# Substitutions at the interface between an antibody Fv and a PilZ domain protein

Target, a PilZ domain-containing protein from Bacillales: MDDSSRKEPFRYVMNQPIECWLELPAGNSGPGAGKLTEGVLLDLSRSGCKVRTSLNLRFTAGDTKLIIHFQLAEDKLQFEGSVRWGWMFGLGQFQYGIRLDLQEAEEEHLLRELEIWTNTRRAQGL

Starting Fv, with heavy chain (HC) and light chain (LC) variable domains: VH: QVQLVQSGAEVRKPGASVKVSCKASGDSFRNYVYSWVRQAPGQGLEWMGGILVYWGATNYAQAFQGRVTITANESTSTAYMELSSLRSEDTAIYYCARGDDDDPYFDYWGAGTLVTVSS VL: DIQMTQSPSTLSASIGDRVTITCRASEGVNDALAWYQQKPGKAPKLLIYKASNLYSGAPSRFSGSGSGTDFTLTISSLQPDDFATYYCQQGWWSPFTFGGGTKLEIK

Computed backbone of the complex, before any changes:
């Protein structure tokens, strides 16, 4: 049986941060639900990521859900996530540890895009 | 298996600065948050600040803002805390502690560095 | 900063007692709460993380519960090794602040 443990030994640190976009689902936000806020993806694993953004989530409800959008390689990816912790990073900027709430098909899609991305970097000597 | 080895005890006069080091072993230094926590004699634990090593991103508790500087050197796997404008109230044991970058709970602690501020 | 308030500040108990220590956050911290044990002259040791998960190597008589703002550490049957000071700490939002501590003393 496949084990998708969150303690995976690999985590891809983005030496060059990848642009991402963050939104709060319409069901748990006020006016402007669905707006996209720019951020950068700092690292990524099968089960989680770290991002930096101007979106302030400190005072949102305890089970803070968001949708993260990014593209590593061929396909645009969109996943639901849960904020686990936050870190202030200068004025108006925040860093978050996010758990990705992936279904099996979404995890497989992410892993395919990660493989393409890593192979491209290896071919370029990165 | 991770060890955090701190520099030795320091004595300083009021108004001076002190810099304490914390060398990490047995892990991938850049992937972790390193925090500094102090404890005055007979008192509780006080989180001072921390650093996300890979990005060099620091955060400081309000009580120390402007007096504390936390840095890291990846090539030596060493974190540093410098506290300036020392007062007698800064006499304390200063601990370094490592948290997981996904779960900021301190799994590993240094043995502490006594800093004594007296005239 | 999120203020963490522990109670009681001092607790006297006998070997074999069930002991309960509480911690309250000034704002919601989800389940992002840790408990530490500290003995005199020693660095703190992690006992509980994410409110209720026992850290590897911690005795099974320790348990944690709670979410949001109210948290509890329980020792089911107090042992001689358990006389120490206990701290809670929130891991939701930096600065990752500590409670004031609970000193557990022999009666």
């Amino acid at each position: 049986m496949d084990d998708s443990s969150r303690k995976e030994p690999f985590r891809y640190v983005m030496n060059q941060p990848i642009e991402c976009w963050l939104e709060l689902p319409a069901g748990n936000s006020g006016p402007g639900a669905g707006k996209l806020t720019e951020g950068v993806l700092l690292d990524l694993s099968r089960s989680g990521c770290k991002v930096r953004t101007s979106l302030n989530l400190r005072f949102t409800a305890g089970d803070t859900k968001l949708i993260i959008h990014f593209q590593l390689a061929e396909d645009k990816l969109q996943f639901e996530g849960s904020v686990r912790w936050g870190w202030m990073f200068g004025l108006g900027q925040f860093q978050y540890g996010i758990r990705l709430d992936l279904q099996e098909a979404e995890e497989e899609h992410l892993l395919r895009e990660l493989e393409i991305w890593t192979n491209t970097r290896r071919a370029q000597g990165l | 298996q991770v060890q955090l080895v701190q520099s030795g005890a320091e004595v300083r006069k009021p108004g001076a600065s002190v810099k304490v080091s914390c060398k990490a072993s047995g892990d991938s230094f850049r992937n972790y948050v390193y925090s500094w926590v102090r404890q005055a004699p007979g008192q509780g634990l006080e989180w001072m600040g921390g650093i996300l090593v890979y990005w060099g991103a620091t955060n400081y508790a309000q009580a120390f803002q402007g007096r504390v500087t936390i840095t890291a050197n990846e090539s030596t796997s060493t974190a540093y805390m410098e506290l300036s404008s020392l007062r007698s109230e800064d006499t304390a044991i200063y601990y370094c502690a490592r948290g997981d970058d996904d779960d900021p709970y301190f799994d590993y602690w240094g043995a502490g560095t006594l800093v004594t501020v007296s005239s | 900063d999120i203020q963490m308030t522990q109670s009681p500040s001092t607790l006297s108990a006998s070997i074999g007692d069930r002991v309960t220590i509480t911690c309250r956050a000034s704002e919601g911290v989800n389940d992002a709460l840790a408990w530490y044990q500290q003995k005199p002259g020693k660095a703190p040791k992690l006992l509980i993380y994410k409110a209720s998960n026992l850290y590897s190597g911690a005795p099974s008589r320790f348990s944690g519960s709670g979410s949001g703002t109210d948290f509890t550490l329980t020792i089911s049957s107090l042992q001689p090794d358990d006389f120490a000071t206990y701290y809670c700490q929130q891991g939701w939002w930096s600065p990752f602040t500590f409670g004031g501590g609970t000193k557990l003393e022999i009666k």

The site centers on the target strand from Val83 to Phe89. Its two tryptophans, Trp85 and Trp87, offer broad aromatic surfaces, while target Arg11, Lys50, Arg58 and Arg84 supply positive charge. Binder residues are marked HC or LC and numbered sequentially along each chain. All structures and binding effects described here are computed, not measured.

## CDR-H2 and CDR-L3

The first mutant changes HC Tyr54 to Trp, and predicted binding drops sharply. In CDR-H2, the tyrosine rests against target Val13 and hydrogen bonds to Asn15. Tryptophan is larger and lacks the hydroxyl, which may suit this spot poorly, but the mutant has no reliable pose from which to read contacts.

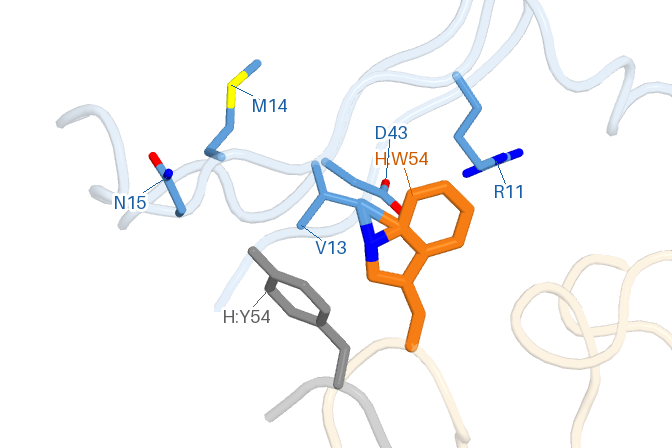
HC Tyr54 to Trp near target Val13, Met14 and Asn15, with the old side chain gray, the new one orange and target residues blue. In every panel, a dashed line is a polar contact in that particular model; a bond that most other predictions lack is treated as absent in the text.

Relative to the starting design, LC Gly91 to Tyr is predicted to bind better. This CDR-L3 position only grazes target Arg84 and Trp85 as glycine, and Trp85 as tyrosine. Elsewhere, HC Trp47 gains contact with target Trp87 and HC Leu52 with Trp85 and Gln95, while HC Trp55 leaves Pro17. The ring may therefore act indirectly, by settling the neighboring loops. This mutant becomes the best design so far.

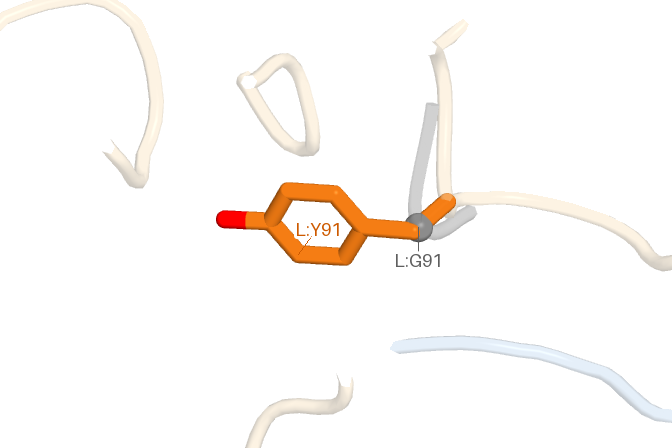
LC Gly91 to Tyr, with no target residue close enough to be drawn.

## The charged rim and the surroundings of target Trp87

HC Asp101 to Arg with LC Glu27 to Ile gives a much worse predicted binder. Asp101 in CDR-H3 loses its salt bridge to target Lys50 and its backbone hydrogen bond to Trp85. In CDR-L1, the Glu27 salt bridge to target Arg58 gives way to a glancing contact. Removing acids and adding a base plausibly suits this positive surface badly, although the two effects cannot be separated.

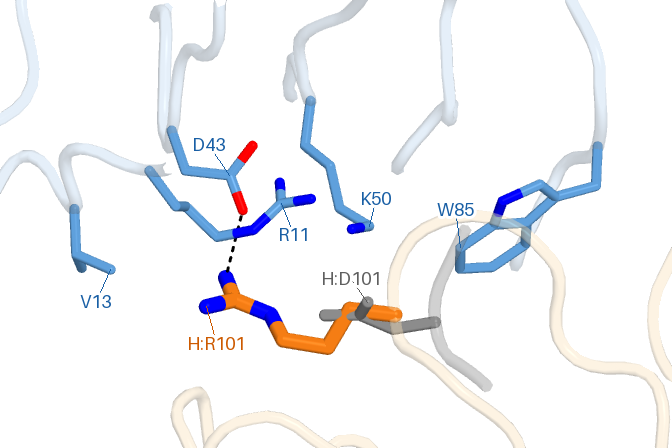
HC Asp101 to Arg near target Arg11, Asp43, Lys50 and Trp85.

Under HC Asn59 to Tyr and HC Asp103 to Glu, the interface is expected to weaken. Tyr59 lies against target Trp87 and Met88 but lacks the asparagine's hydrogen bond to the Met88 backbone, and HC Ala57 loses its backbone bond to Trp87. Position 103 stays marginal with either acid. The lost hydrogen bonds are a possible cause, but neither substitution is tested alone.

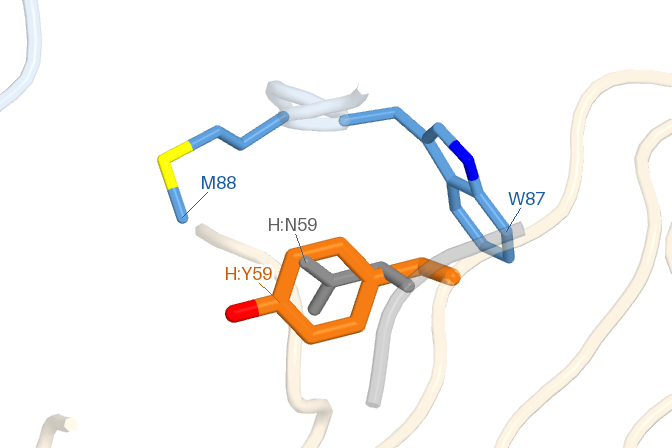
HC Asn59 to Tyr beside target Trp87 and Met88.

The next mutant models LC Tyr55 to Phe, which appears to leave predicted binding unaffected. Neither ring at this CDR-L2 position makes sustained contact with the target, so the hydroxyl seems dispensable. Tyrosine is retained.

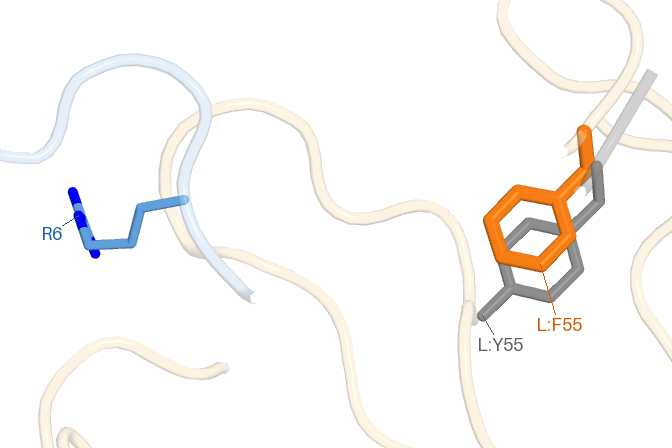
LC Tyr55 to Phe, shown with target Arg6.

With HC Asp101 to Gly, predicted target engagement is comparable to that of the best design so far. The salt bridge to target Lys50 disappears, along with some HC packing on Trp85 and Trp87. The glycine backbone, however, hydrogen bonds to target Arg11 and Lys50, and HC Asp102 gains a bond to Ser47. Removing the acid also ends a close approach to target Asp43. These changes may cancel, and Asp101 stays.

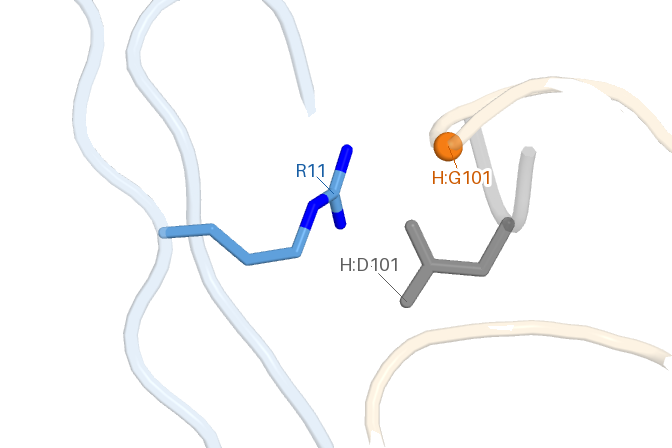
HC Asp101 to Gly near target Arg11, with the old binder laid onto the new pose.

Given LC Phe96 to Leu, modeled binding falls steeply. The phenylalanine in CDR-L3 contacts both target Trp85 and Trp87, whereas leucine holds neither. HC Ala57 also loses its backbone bond to target Trp87. Hydrophobicity alone seems insufficient here, and the reach and flat face of the ring probably matter.

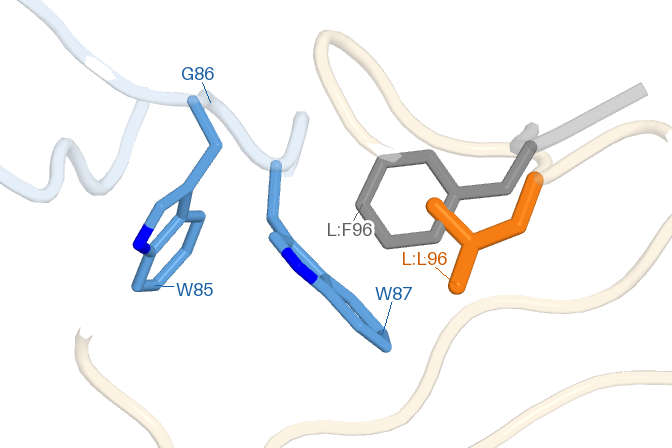
LC Phe96 to Leu beside target Trp85, Gly86 and Trp87.

## CDR-H2 and CDR-H3

Against the best design so far, HC Ala57 to Leu with HC Arg98 to Phe is expected to bind better. Leu57 keeps the backbone hydrogen bond to target Trp87 and the contact with Phe89, and its longer side chain also reaches Gln95. Position 98, at the base of CDR-H3, has no steady target contact before or after. The added packing is the visible gain, but an indirect contribution from Phe98 remains possible. Both substitutions are carried forward.

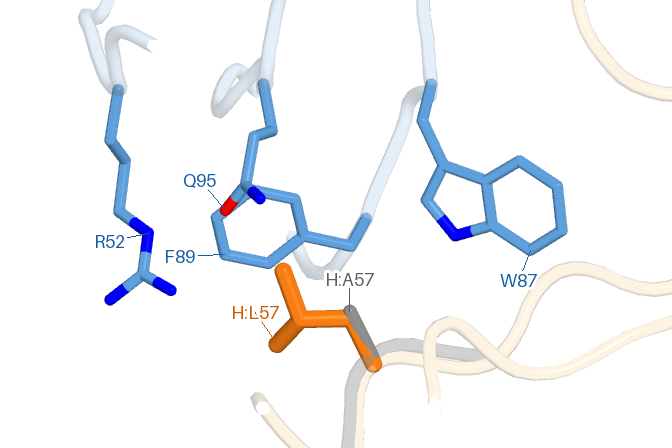
HC Ala57 to Leu near target Trp87, Phe89 and Gln95.

HC Pro104 to Arg yields a worse predicted binder. Both residues lie against target Trp85, but the pose shifts and HC Leu52 comes away from target Trp85 and Trp87. New contacts with target Arg11 and Lys50 apparently do not compensate. Proline restricts the backbone and may hold CDR-H3 in shape, while arginine adds flexibility and positive charge near a basic surface.

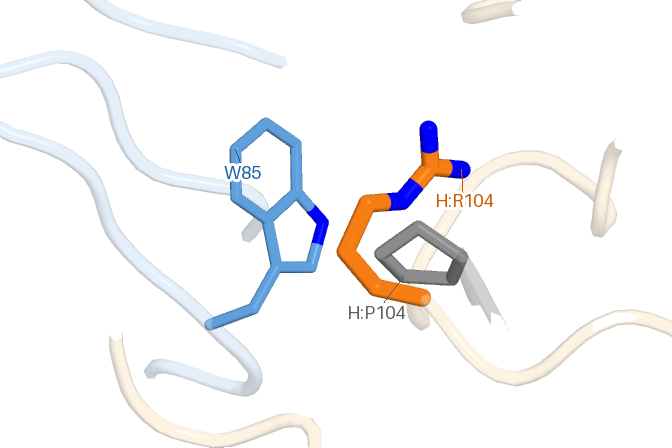
HC Pro104 to Arg beside target Trp85.

With HC Leu52 to Ile and HC Asp101 to Leu, the modeled interface becomes neither stronger nor weaker. Ile52 still covers target Trp85 and Trp87, though it misses Gln95. Leu101 forms backbone hydrogen bonds to target Lys50 and Trp85, giving up salt bridges to Arg11 and Lys50 but also escaping repulsion from Glu8 and Asp43. As with glycine, the charge at 101 seems expendable. Neither substitution is kept.

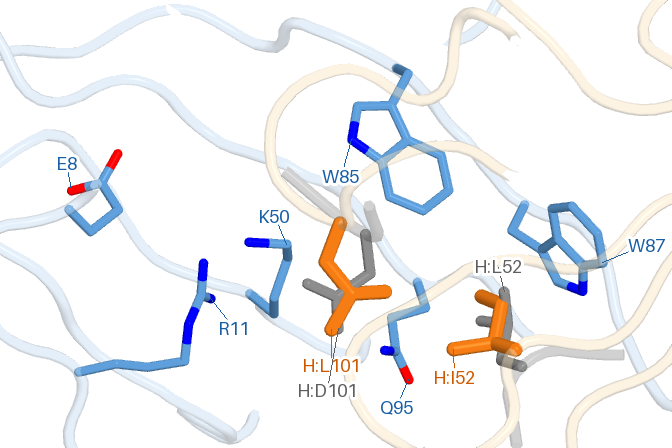
HC Asp101 to Leu and HC Leu52 to Ile near target Arg11, Lys50, Trp85 and Trp87.

## Along the central target strand

Modeling LC Ser94 to His suggests that it severely impairs predicted binding. The CDR-L3 serine pairs backbone to backbone with target Gly86, contacts Trp87 and hydrogen bonds to the Met88 backbone. Histidine keeps the latter interactions but loses the Gly86 pairing, and HC Leu57 loses its backbone bond to target Trp87. The bulkier ring may push the binder away from the strand.

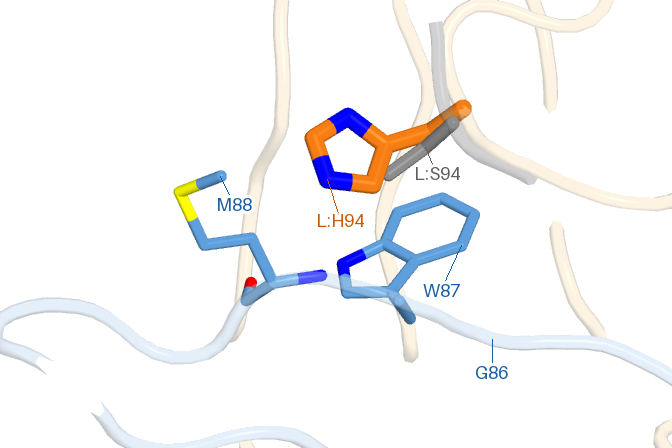
LC Ser94 to His beside target Gly86, Trp87 and Met88.

The computed effect of HC Leu57 to Ile with HC Asp101 to Tyr is a large reduction in target engagement. Ile57 still meets target Phe89 but loses Gln95 and the backbone bond to Trp87. Tyr101 lies against target Glu8 and Arg11 without the former salt bridges, and HC Asp102 loses its own bridge to Lys50. Since glycine and leucine are tolerated at 101, the bulk of tyrosine or the branching of Ile57 is a likelier cause than the missing charge at 101.

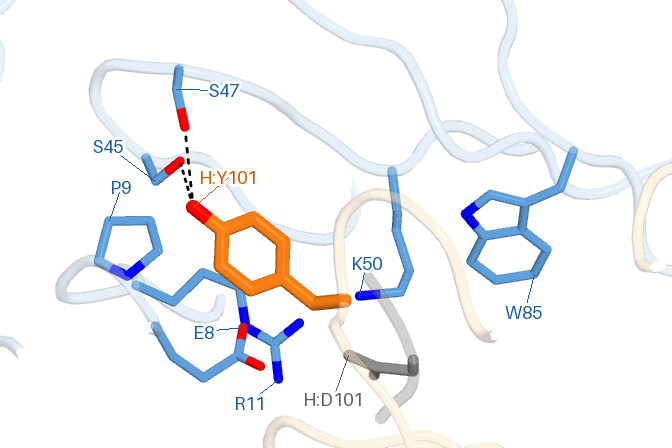
HC Asp101 to Tyr near target Glu8, Arg11, Lys50 and Trp85.

After HC Asp103 to Lys and HC Tyr105 to Arg, predicted binding drops greatly. Position 103 only brushes the target, and 105 makes no lasting contact as either residue. Yet the pose shifts, with HC Leu52 leaving target Trp85 and Trp87 and HC Trp55 moving onto Met14 and Pro17. Direct contacts at the substituted positions explain little, though added positive charge near target Arg84 or a reshaped CDR-H3 could be responsible.

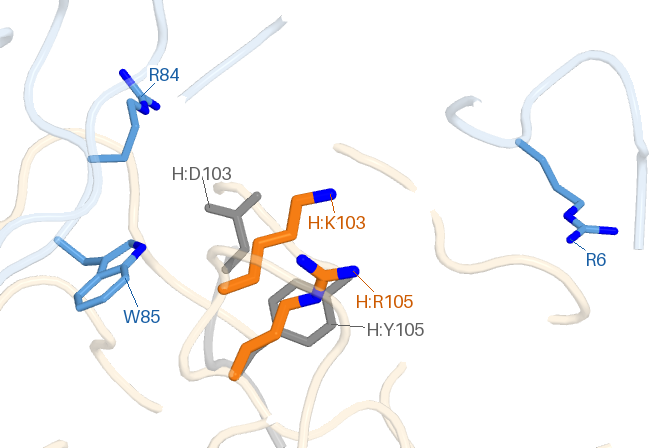
HC Asp103 to Lys and HC Tyr105 to Arg, shown with target Arg6, Arg84 and Trp85.

Compared with the best design so far, HC Gly50 to Arg with HC Asp102 to Glu is predicted to bind far worse. Where glycine scarcely meets target Trp87, Arg50 presses on both Trp85 and Trp87, and in the shifted pose HC Val33, Trp47 and Leu52 lose contacts with those rings. Glu102 keeps the backbone bond to target Trp85 but loses the salt bridges to Arg11 and Lys50 despite its unchanged charge. Crowding, misplacement of the acid or both may be involved.

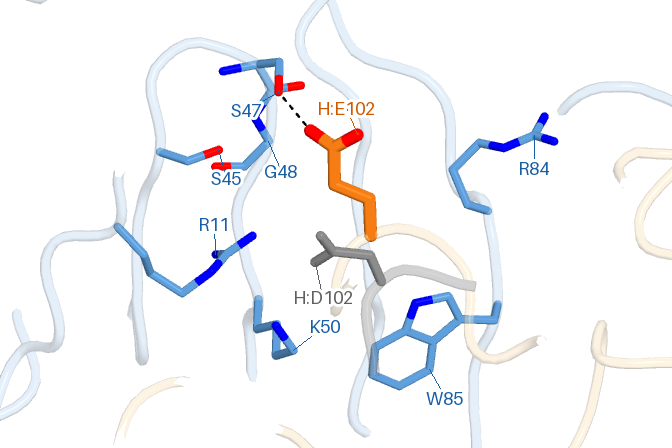
HC Asp102 to Glu near target Arg11, Lys50, Arg84 and Trp85.

## The light chain loops

LC Leu54 to Ile brings no predicted change in binding. Neither isomer at this CDR-L2 position engages the target consistently, which fits the neutral result. Leucine remains.

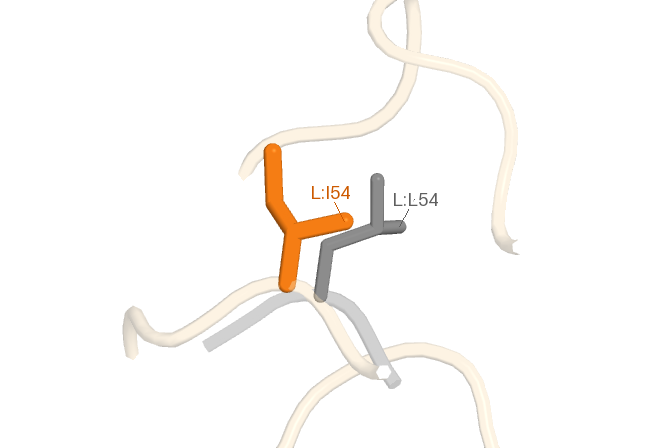
LC Leu54 to Ile, with no target residue near enough to be drawn.

Under LC Ser56 to Thr and LC Ser94 to Thr, the interface is expected to strengthen. Position 56 in CDR-L2 has no steady target contact either way. Unlike histidine, Thr94 preserves all the serine's interactions, including the pairing with target Gly86. Nearby, LC Trp92 trades target Thr64 for Thr60 and LC Trp93 gains Asn56 and Met88, although LC Phe96 leaves Trp85 and HC Trp47 leaves Trp87. The added methyl at 94 may adjust CDR-L3 favorably, but its effect is not isolated. Both substitutions are carried forward.

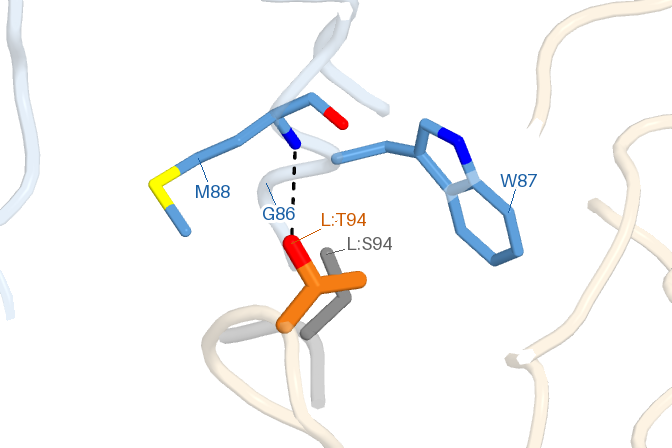
LC Ser94 to Thr beside target Gly86, Trp87 and Met88.

When LC Glu27 to Trp is modeled, it appears to impair binding. The salt bridge to target Arg58 disappears, and tryptophan finds no stable contact in its place. LC Trp92 also loses target Arg58, Thr60 and Ala61. Together with the earlier isoleucine mutant, this suggests that the acid helps hold the target loop against the light chain. Glu27 stays.

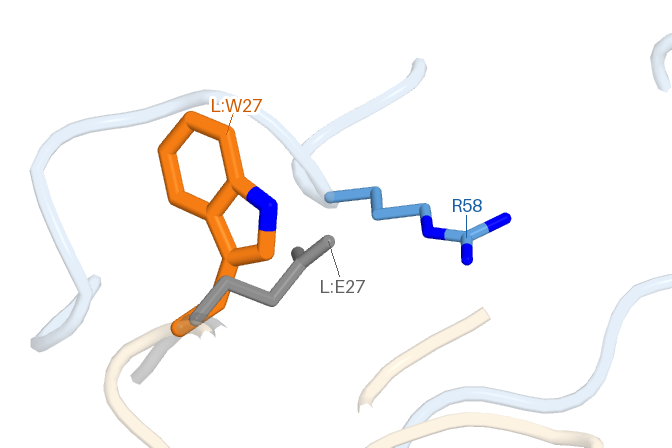
LC Glu27 to Trp near target Arg58.

## The complete interface

The best design overall combines HC Ala57 to Leu, HC Arg98 to Phe, LC Gly91 to Tyr, LC Ser56 to Thr and LC Ser94 to Thr. It is predicted to bind far better than the starting Fv, and its interface is modeled with confidence.

Final sequence: VH: QVQLVQSGAEVRKPGASVKVSCKASGDSFRNYVYSWVRQAPGQGLEWMGGILVYWGLTNYAQAFQGRVTITANESTSTAYMELSSLRSEDTAIYYCAFGDDDDPYFDYWGAGTLVTVSS VL: DIQMTQSPSTLSASIGDRVTITCRASEGVNDALAWYQQKPGKAPKLLIYKASNLYTGAPSRFSGSGSGTDFTLTISSLQPDDFATYYCQQYWWTPFTFGGGTKLEIK

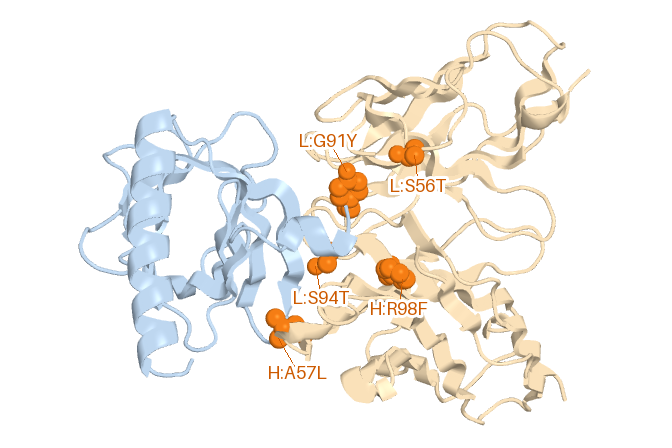
The whole final complex, with the target pale blue, the binder pale orange and side chains that differ from the start as orange spheres.

The predictions favor a binder that covers target Trp85 and Trp87 with hydrophobic side chains while hydrogen bonding to the backbone of their strand. HC Val33, Leu52 and Pro104 and the aromatic LC Phe96 provide the cover. LC Trp92 and Trp93 pack across the strand and the loop around target Arg58, while HC Tyr54 and Trp55 extend the interface to target Val13 and Leu42. The backbone bonds are best served by a small hydroxyl residue at LC 94, asparagine at HC 59 and leucine at HC 57. Tyrosine at LC 91 appears to help indirectly.

At the basic rim, the models favor glutamate at LC 27 opposite target Arg58, and retain aspartates at HC 102 and 103 opposite Lys50 and Arg84. HC 101 tolerates glycine or leucine, and the conservative CDR-L2 changes tested alone make little difference. The predictions argue against added positive charge in CDR-H3, bulky residues at LC 94 or HC 54, and loss of the ring at LC 96. Less certainly, because they are seen only in pairs, they also disfavor large residues at HC 50, 59 and 101.